# Exploring a minibinder against a Pectobacterium helix-turn-helix protein

Our target is a helix-turn-helix domain-containing protein from Pectobacterium brasiliense.

Target sequence: MRFHQTNLHARKLSVALHRDQKPEAVPATEDEHQLANALDDFIRTHALYTDPGMTLQRLSKRMGIPLRRLSETINRVHGRNFSQVMNEYRIEEAKRLLSQTDDRITDIMLSSGFQTKSNFNREFLRLTGVSPSIWRSQYPLQEQTTASATPPEENR

Starting binder: DEDEFDPEFGFSFMLVLFRNMFERIRRNGGRMSPEEIRKIFARMIRRIREFLRRLREWLRRRRQ

Co-folded model of the target and the binder:
Amino acid sequence: MRFHQTNLHARKLSVALHRDQKPEAVPATEDEHQLANALDDFIRTHALYTDPGMTLQRLSKRMGIPLRRLSETINRVHGRNFSQVMNEYRIEEAKRLLSQTDDRITDIMLSSGFQTKSNFNREFLRLTGVSPSIWRSQYPLQEQTTASATPPEENR
Amino acid sequence: DEDEFDPEFGFSFMLVLFRNMFERIRRNGGRMSPEEIRKIFARMIRRIREFLRRLREWLRRRRQ
């Protein structure tokens, strides 16, 4: 999917039309891109984001890669810290589960690696622009919902 | 103390790293200069050395 790149391309063209040349922040090296790509794949394929206690320090020690190297790599390639990167993976998993299952939202929160409802709802809204329940309403399952009133959240 | 080097965990990451590097060479090798390919292998070798160093240290501590 290239929609993100299309928007970035349009923004770059706009900047070029108004620009003066300014030094950019230090770009990530090829080594850092390579490490970051592998780290992204590792986090996804091993579902490391589902462990709410996974910290960059734990990852660094268990992998045998210096903490500073991982931190610099993540910041330079992703422009954010490890906690933010992990929450992005957790929200992507939550989005998938919300669209593909009828599991309760609280259960999806926990299985995605969040510990509290407030953190989950805040991050979900920040990253998607809508609440988890509104997100799910865009992907109704092949099930009949009764017209009778039911408690919110419990329908899910 | 409870979080220490985990050779299986570290090896699993190394496998992902190498898979990504080999896939990149396989997909783009015809468009990569010999120097670019050499740099990729040099990084692989450096990462292997770093892993082996940590593994040897871990093994030494367990033999004590």

Every structure and binding effect we discuss is computed, and none is measured.

## 1. L17I and E50Y

Our first mutant, L17I with E50Y, is predicted to be severely damaging. In the starting design, our initial reference, L17 on binder helix 1 rests against target Q34 and A38, while E50 on helix 2 forms a salt bridge with target R69. The mutant cannot be placed reliably on the target. Branching near the backbone at 17 or the missing charge at 50 could be responsible.

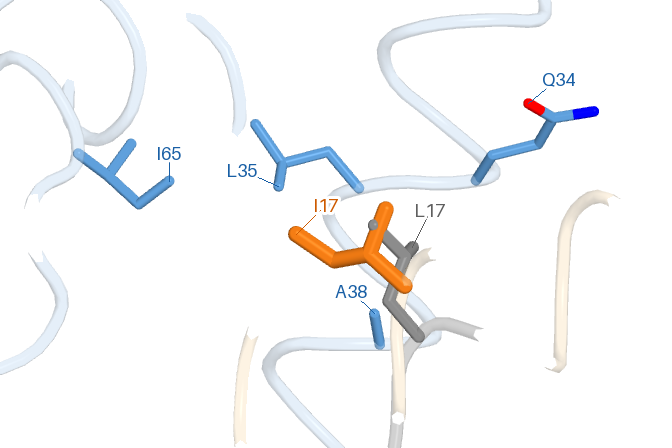
L17I near target Q34, L35, A38 and I65, with the old side chain gray, the new one orange and target residues blue. These views use one predicted model apiece and draw its polar contacts as dashes; some don't hold up in repeat predictions, and the text doesn't count them.

## 2. V16T and R54E

Together, V16T and R54E are predicted to be advantageous. On helix 1, threonine keeps valine's contact with target A38 and trades D41 for F42. On helix 2, glutamate lies against target G64, as arginine did. An acid may better suit the nearby basic target residues, though we cannot credit either substitution alone. Binder R47 loses a hydrogen bond to the backbone of target D31, yet this becomes our reference.

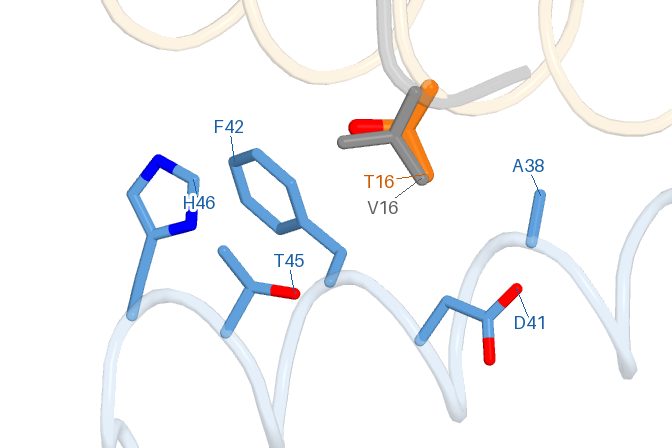
V16T beside target A38, D41 and F42.

## 3. R43H and E54D

The prediction for R43H with E54D is damaging. On helix 2, histidine gives up arginine's salt bridge to target E30 but hydrogen-bonds to target D31 and Q34. The shorter aspartate hardly reaches target G64, so lost reach may contribute. We keep the reference.

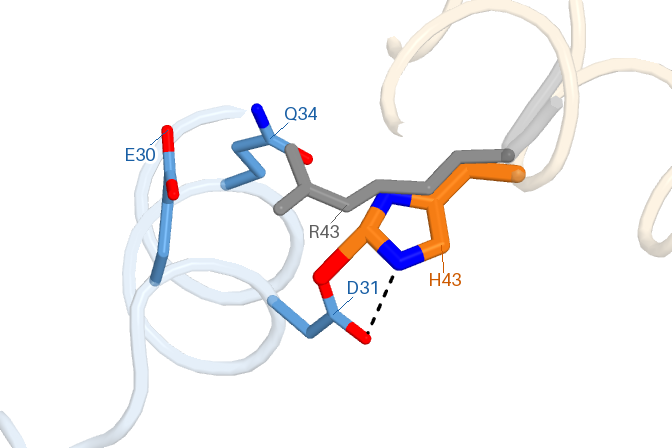
R43H with target E30, D31 and Q34.

## 4. E4Y and E50L

Combining E4Y and E50L is predicted to be highly damaging. Position 4, in the binder's opening loop, only grazes target K61 and R62 with either side chain. The visible change is at 50, where leucine cannot pair with target R69 and finds no lasting partner. That lost salt bridge is a plausible cause, although both substitutions remove negative charge near basic target residues.

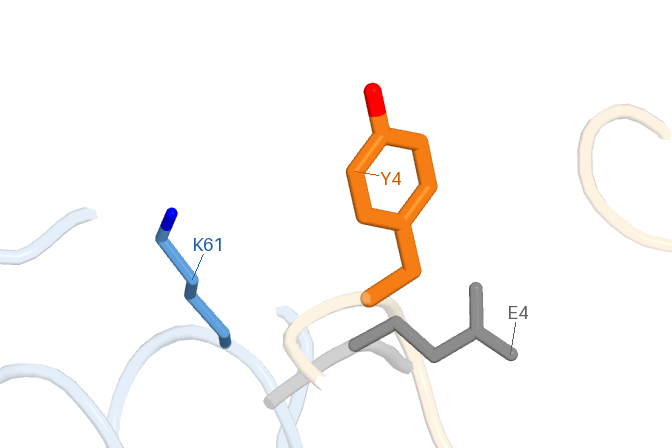
E4Y near target K61.

## 5. E4Y and F9I

E4Y with F9I is also predicted to do major damage. Y4 again stays peripheral. On helix 1, F9 fills a largely hydrophobic pocket formed by target F42, L48, L59, R62 and M63, but isoleucine reaches only F42 and R62, suggesting that it underfills the space. The salt bridge from binder E50 to target R69 disappears too.

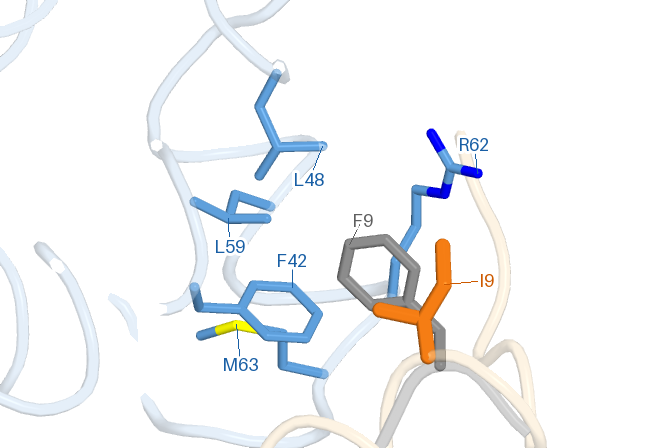
F9I among target F42, L48, L59, R62 and M63.

## 6. S12A, F13V and E54Q

Next come S12A, F13V and E54Q, predicted to be severely damaging. In the reference, binder S12 meets target F42, E54 meets target G64, and F13 on helix 1 nestles among target L35, A38, L39, F42, M63 and I65. The mutant has no dependable binding arrangement. Shrinking that central ring to valine is our main suspect, though it is not tested alone.

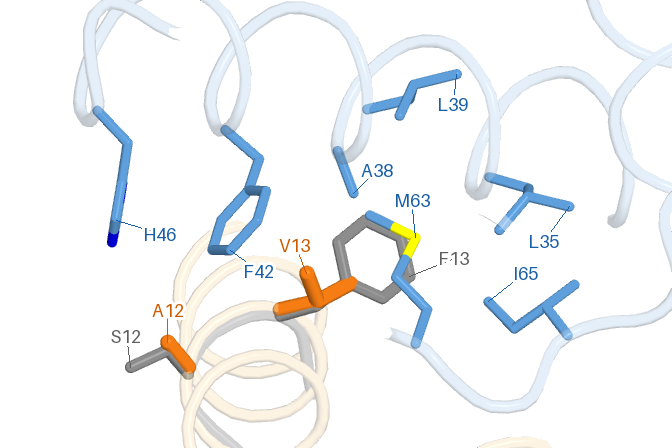
F13V and S12A, laid onto the earlier design's pose, near target L35, A38, L39, F42, H46, M63 and I65.

## 7. D3Q, F5Q and R43N

For D3Q, F5Q and R43N, the predicted effect is strongly damaging. In the reference loop, D3 pairs with target R58, while F5 covers target M63 and G64 and makes a backbone hydrogen bond with K61. Binder R43 pairs with target E30. Neutral amides replace both charges and the ring, and the mutant's placement becomes uncertain, leaving us unable to apportion blame.

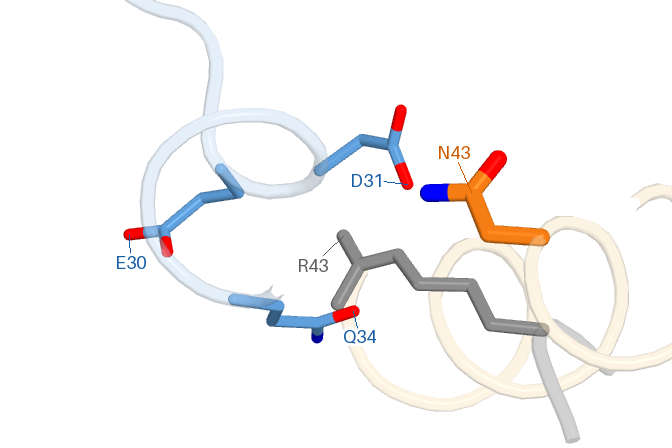
R43N near target E30, D31 and Q34.

## 8. G10A and R47Y

G10A with R47Y is predicted to be advantageous. On helix 1, alanine adds a methyl group against target M63, which glycine only brushed, and it generally favors a helix. On helix 2, R47 sat close to the similarly charged target R69. Tyrosine instead lies against R69 and hydrogen-bonds to it and to target D31. Better packing and relieved repulsion may both help, and we carry both substitutions forward.

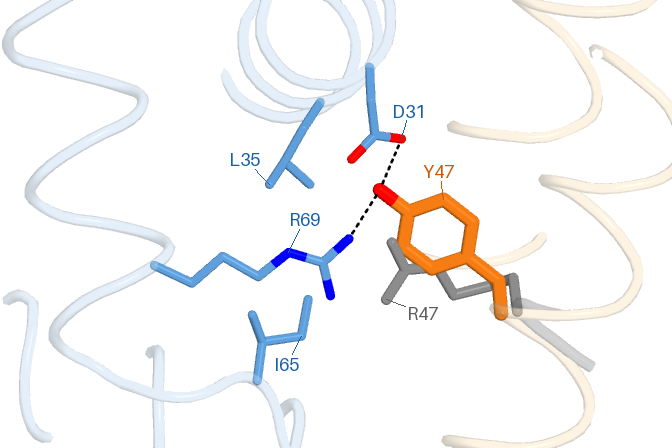
R47Y with target D31, L35, I65 and R69.

## 9. M14L, E57K and L59E

The trio M14L, E57K and L59E is predicted to be tolerated. Binder position 14 on helix 1 and positions 57 and 59 on helix 2 make no persistent target contact before or after, which probably explains the indifference. Elsewhere, binder E2 gains a salt bridge to target R58 and S12 a hydrogen bond to target H46, without a net benefit. The reference stands.

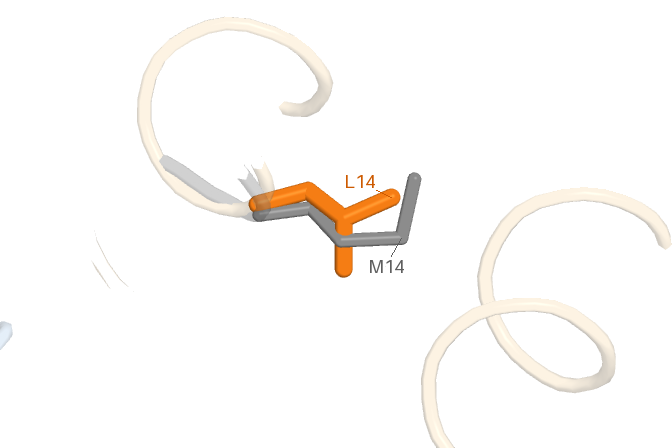
M14L, with no target residue close enough to draw.

## 10. D3N, M21G and R43T

D3N, M21G and R43T come out as advantageous in the prediction. In the loop, N3 gives up the salt bridge to target R58, and neighboring binder E2 takes it over. On helix 1, G21 loses methionine's contact with target Q34. On helix 2, the compact T43 fits against target D31 and Q34 and hydrogen-bonds to both. Histidine made similar bonds in a losing mutant, so those alone may not explain the gain. Binder N20 also gains a hydrogen bond to the backbone of target N37, while Y47 loses its bond to target D31. This is our new reference.

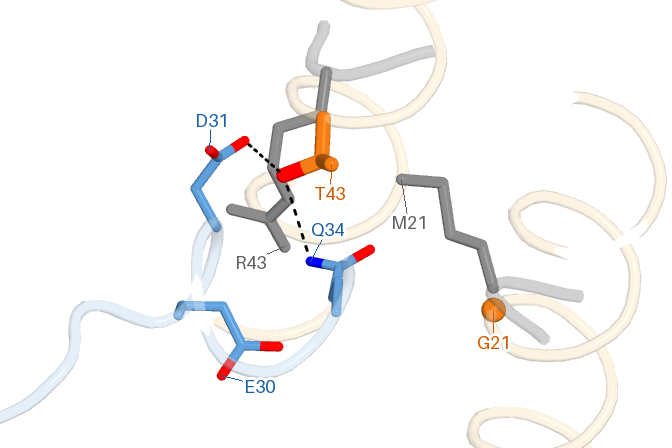
R43T and M21G near target E30, D31 and Q34.

## 11. E2R, F13M and N20D

The mutant with E2R, F13M and N20D is predicted to be damaging. R2 puts a positive charge beside target R58. On helix 1, D20 puts a negative charge beside target D41, replacing asparagine's hydrogen bonds to D41 and N37. M13 no longer reaches target L35 or I65. Both repulsion and thinner packing could contribute.

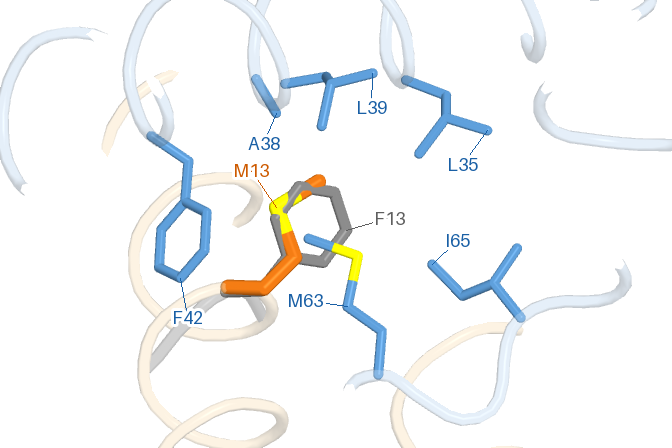
F13M among target L35, A38, L39, F42, M63 and I65.

## 12. A10L and E54N

Damage is predicted for A10L with E54N. Leucine touches target M63, just as alanine does, while asparagine only skims target M63 and G64. Binder F13 loses target I65, and binder N20 and K39 lose hydrogen bonds. The bulkier leucine may nudge the helix out of place, but the change at 54 could matter too.

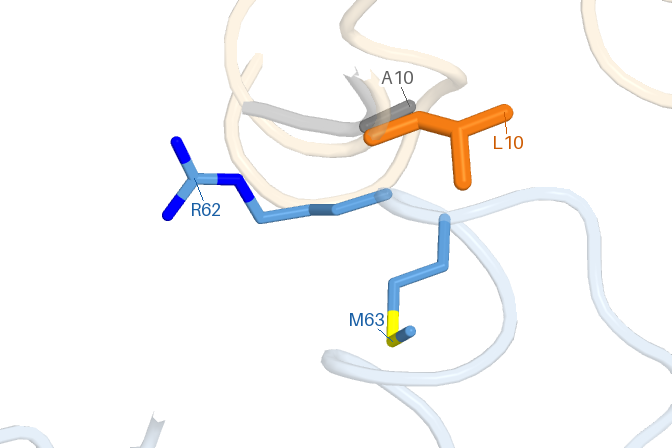
A10L beside target R62 and M63.

## 13. D6W, I40Q and Y47F

D6W, I40Q and Y47F are predicted to be damaging as a set. In the loop, W6 keeps the backbone hydrogen bond to target R62 but forfeits the salt bridge. On helix 2, Q40 swaps a packing contact with target Q34 for a hydrogen bond. F47, lacking a hydroxyl, loses the bond to target R69, along with contact with I65. Binder E2 also releases target R58, so weaker pairing with the target's arginines is a likely explanation.

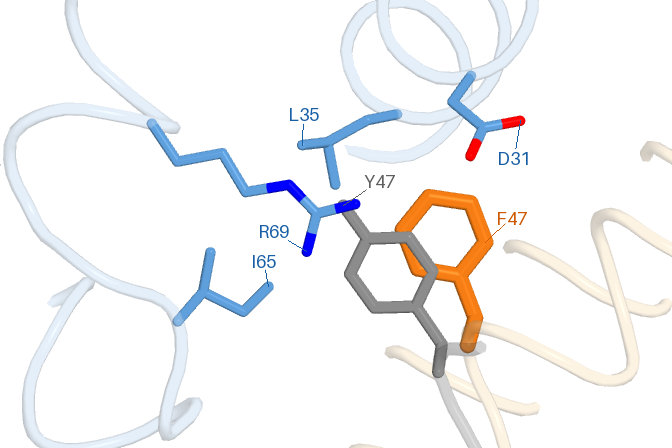
Y47F near target D31, L35, I65 and R69.

## 14. F13M and Y47W

Pairing F13M with Y47W is predicted to be damaging. Methionine again misses target L35 and I65. Tryptophan retains tyrosine's contacts with those residues but not its hydrogen bond to target R69. Hydrophobic bulk alone seems insufficient, although we cannot separate the two effects.

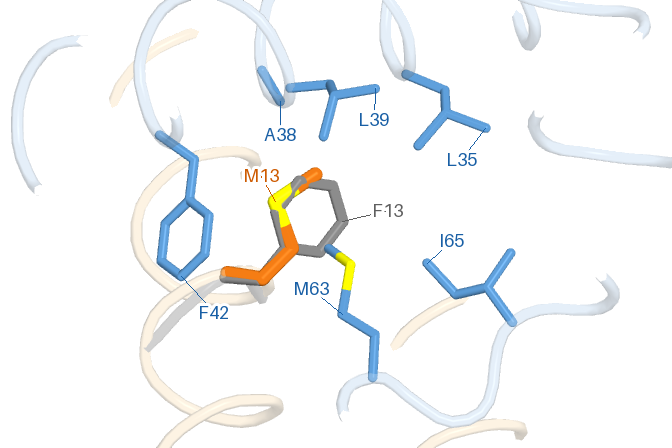
F13M with target L35, A38, L39, F42, M63 and I65.

## 15. F9I, L17Y and E54S

We get a heavily damaging prediction for F9I, L17Y and E54S. Y17 adds hydrogen bonds to target D31 and Q34, while S54 scarcely meets target G64. I9 again loses target L48, L59 and M63. Both mutants containing F9I fare very poorly, which points toward the underfilled pocket.

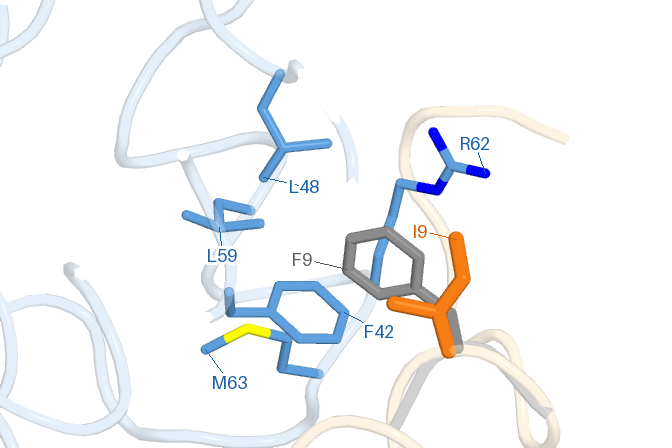
F9I beside target F42, L48, L59, R62 and M63.

## 16. E4K and K39L

E4K and K39L are predicted to be tolerated. Position 4 stays at the fringe of target K61 and R62 despite its reversed charge. On helix 2, leucine preserves lysine's contact with target E30 but drops a backbone hydrogen bond involving target Q34, which therefore seems dispensable. We retain the reference.

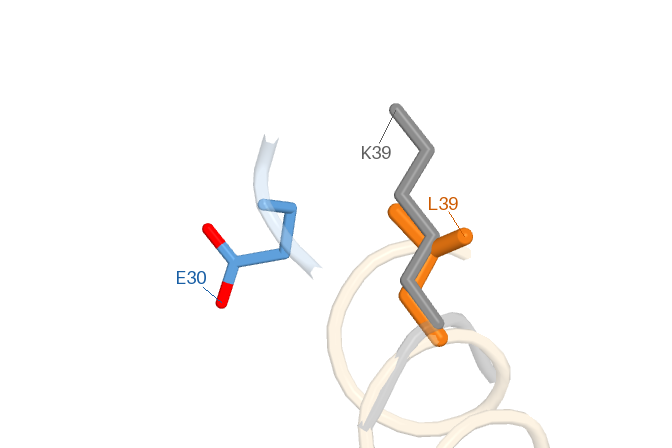
K39L next to target E30.

## 17. F9Y and N20A

F9Y with N20A is predicted to be damaging. Tyrosine keeps most of the pocket contacts but loses target L48, perhaps because its hydroxyl fits poorly among hydrophobic side chains. Alanine cannot reproduce the hydrogen bonds from N20 to target N37 and D41. Either loss could account for the result.

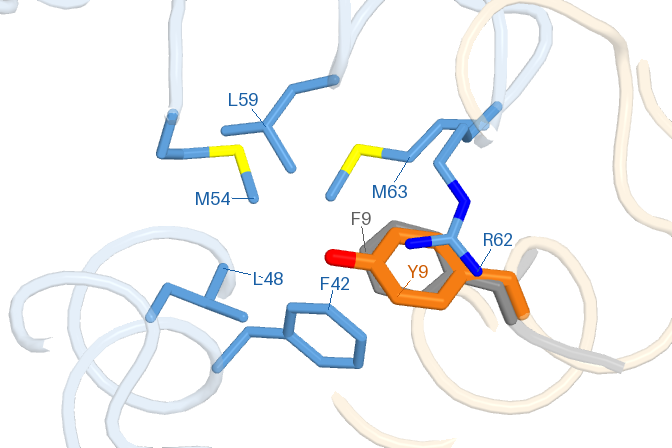
F9Y among target F42, L48, M54, L59, R62 and M63.

## What this target wants

The best design is mutant 10, carrying D3N, G10A, V16T, M21G, R43T, R47Y and R54E. It is predicted to be far better than the start, with a confidently modelled interface.

Final binder: DENEFDPEFAFSFMLTLFRNGFERIRRNGGRMSPEEIRKIFATMIRYIREFLRELREWLRRRRQ

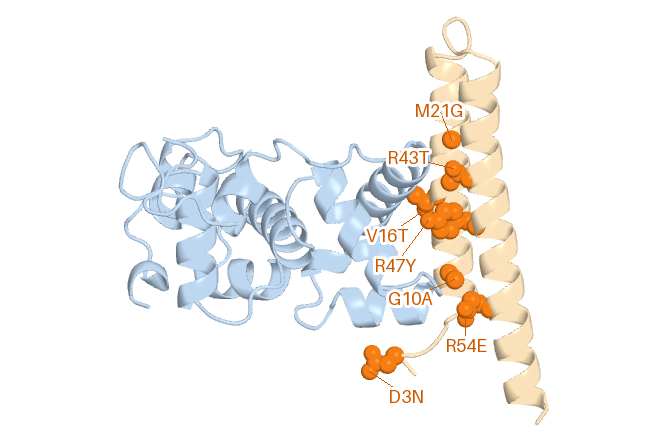
The final complex, with the target pale blue, the binder pale orange and side chains that differ from the start as orange spheres.

Because substitutions always come in groups, our preferences for single positions are inferences. The predictions favor a hydrophobic core of phenylalanines at binder positions 9 and 13, flanking target F42 and M63. F5, a small A10, T16 and L17 surround it.

Around that core, they favor acids at binder positions 2, 6 and 50, facing target R58, R62 and R69, and glutamate at 54 beside target G64. Hydrogen bonds complete the interface: binder N20 with target N37 and D41, T43 with target D31 and Q34, and Y47 with target R69.

The predictions argue against shrinking the core rings, dropping the hydroxyl at 47, removing the acid at 50, or placing like charges against target R58 or D41. Binder positions 14, 39, 57 and 59 look more forgiving, as does lysine at 4.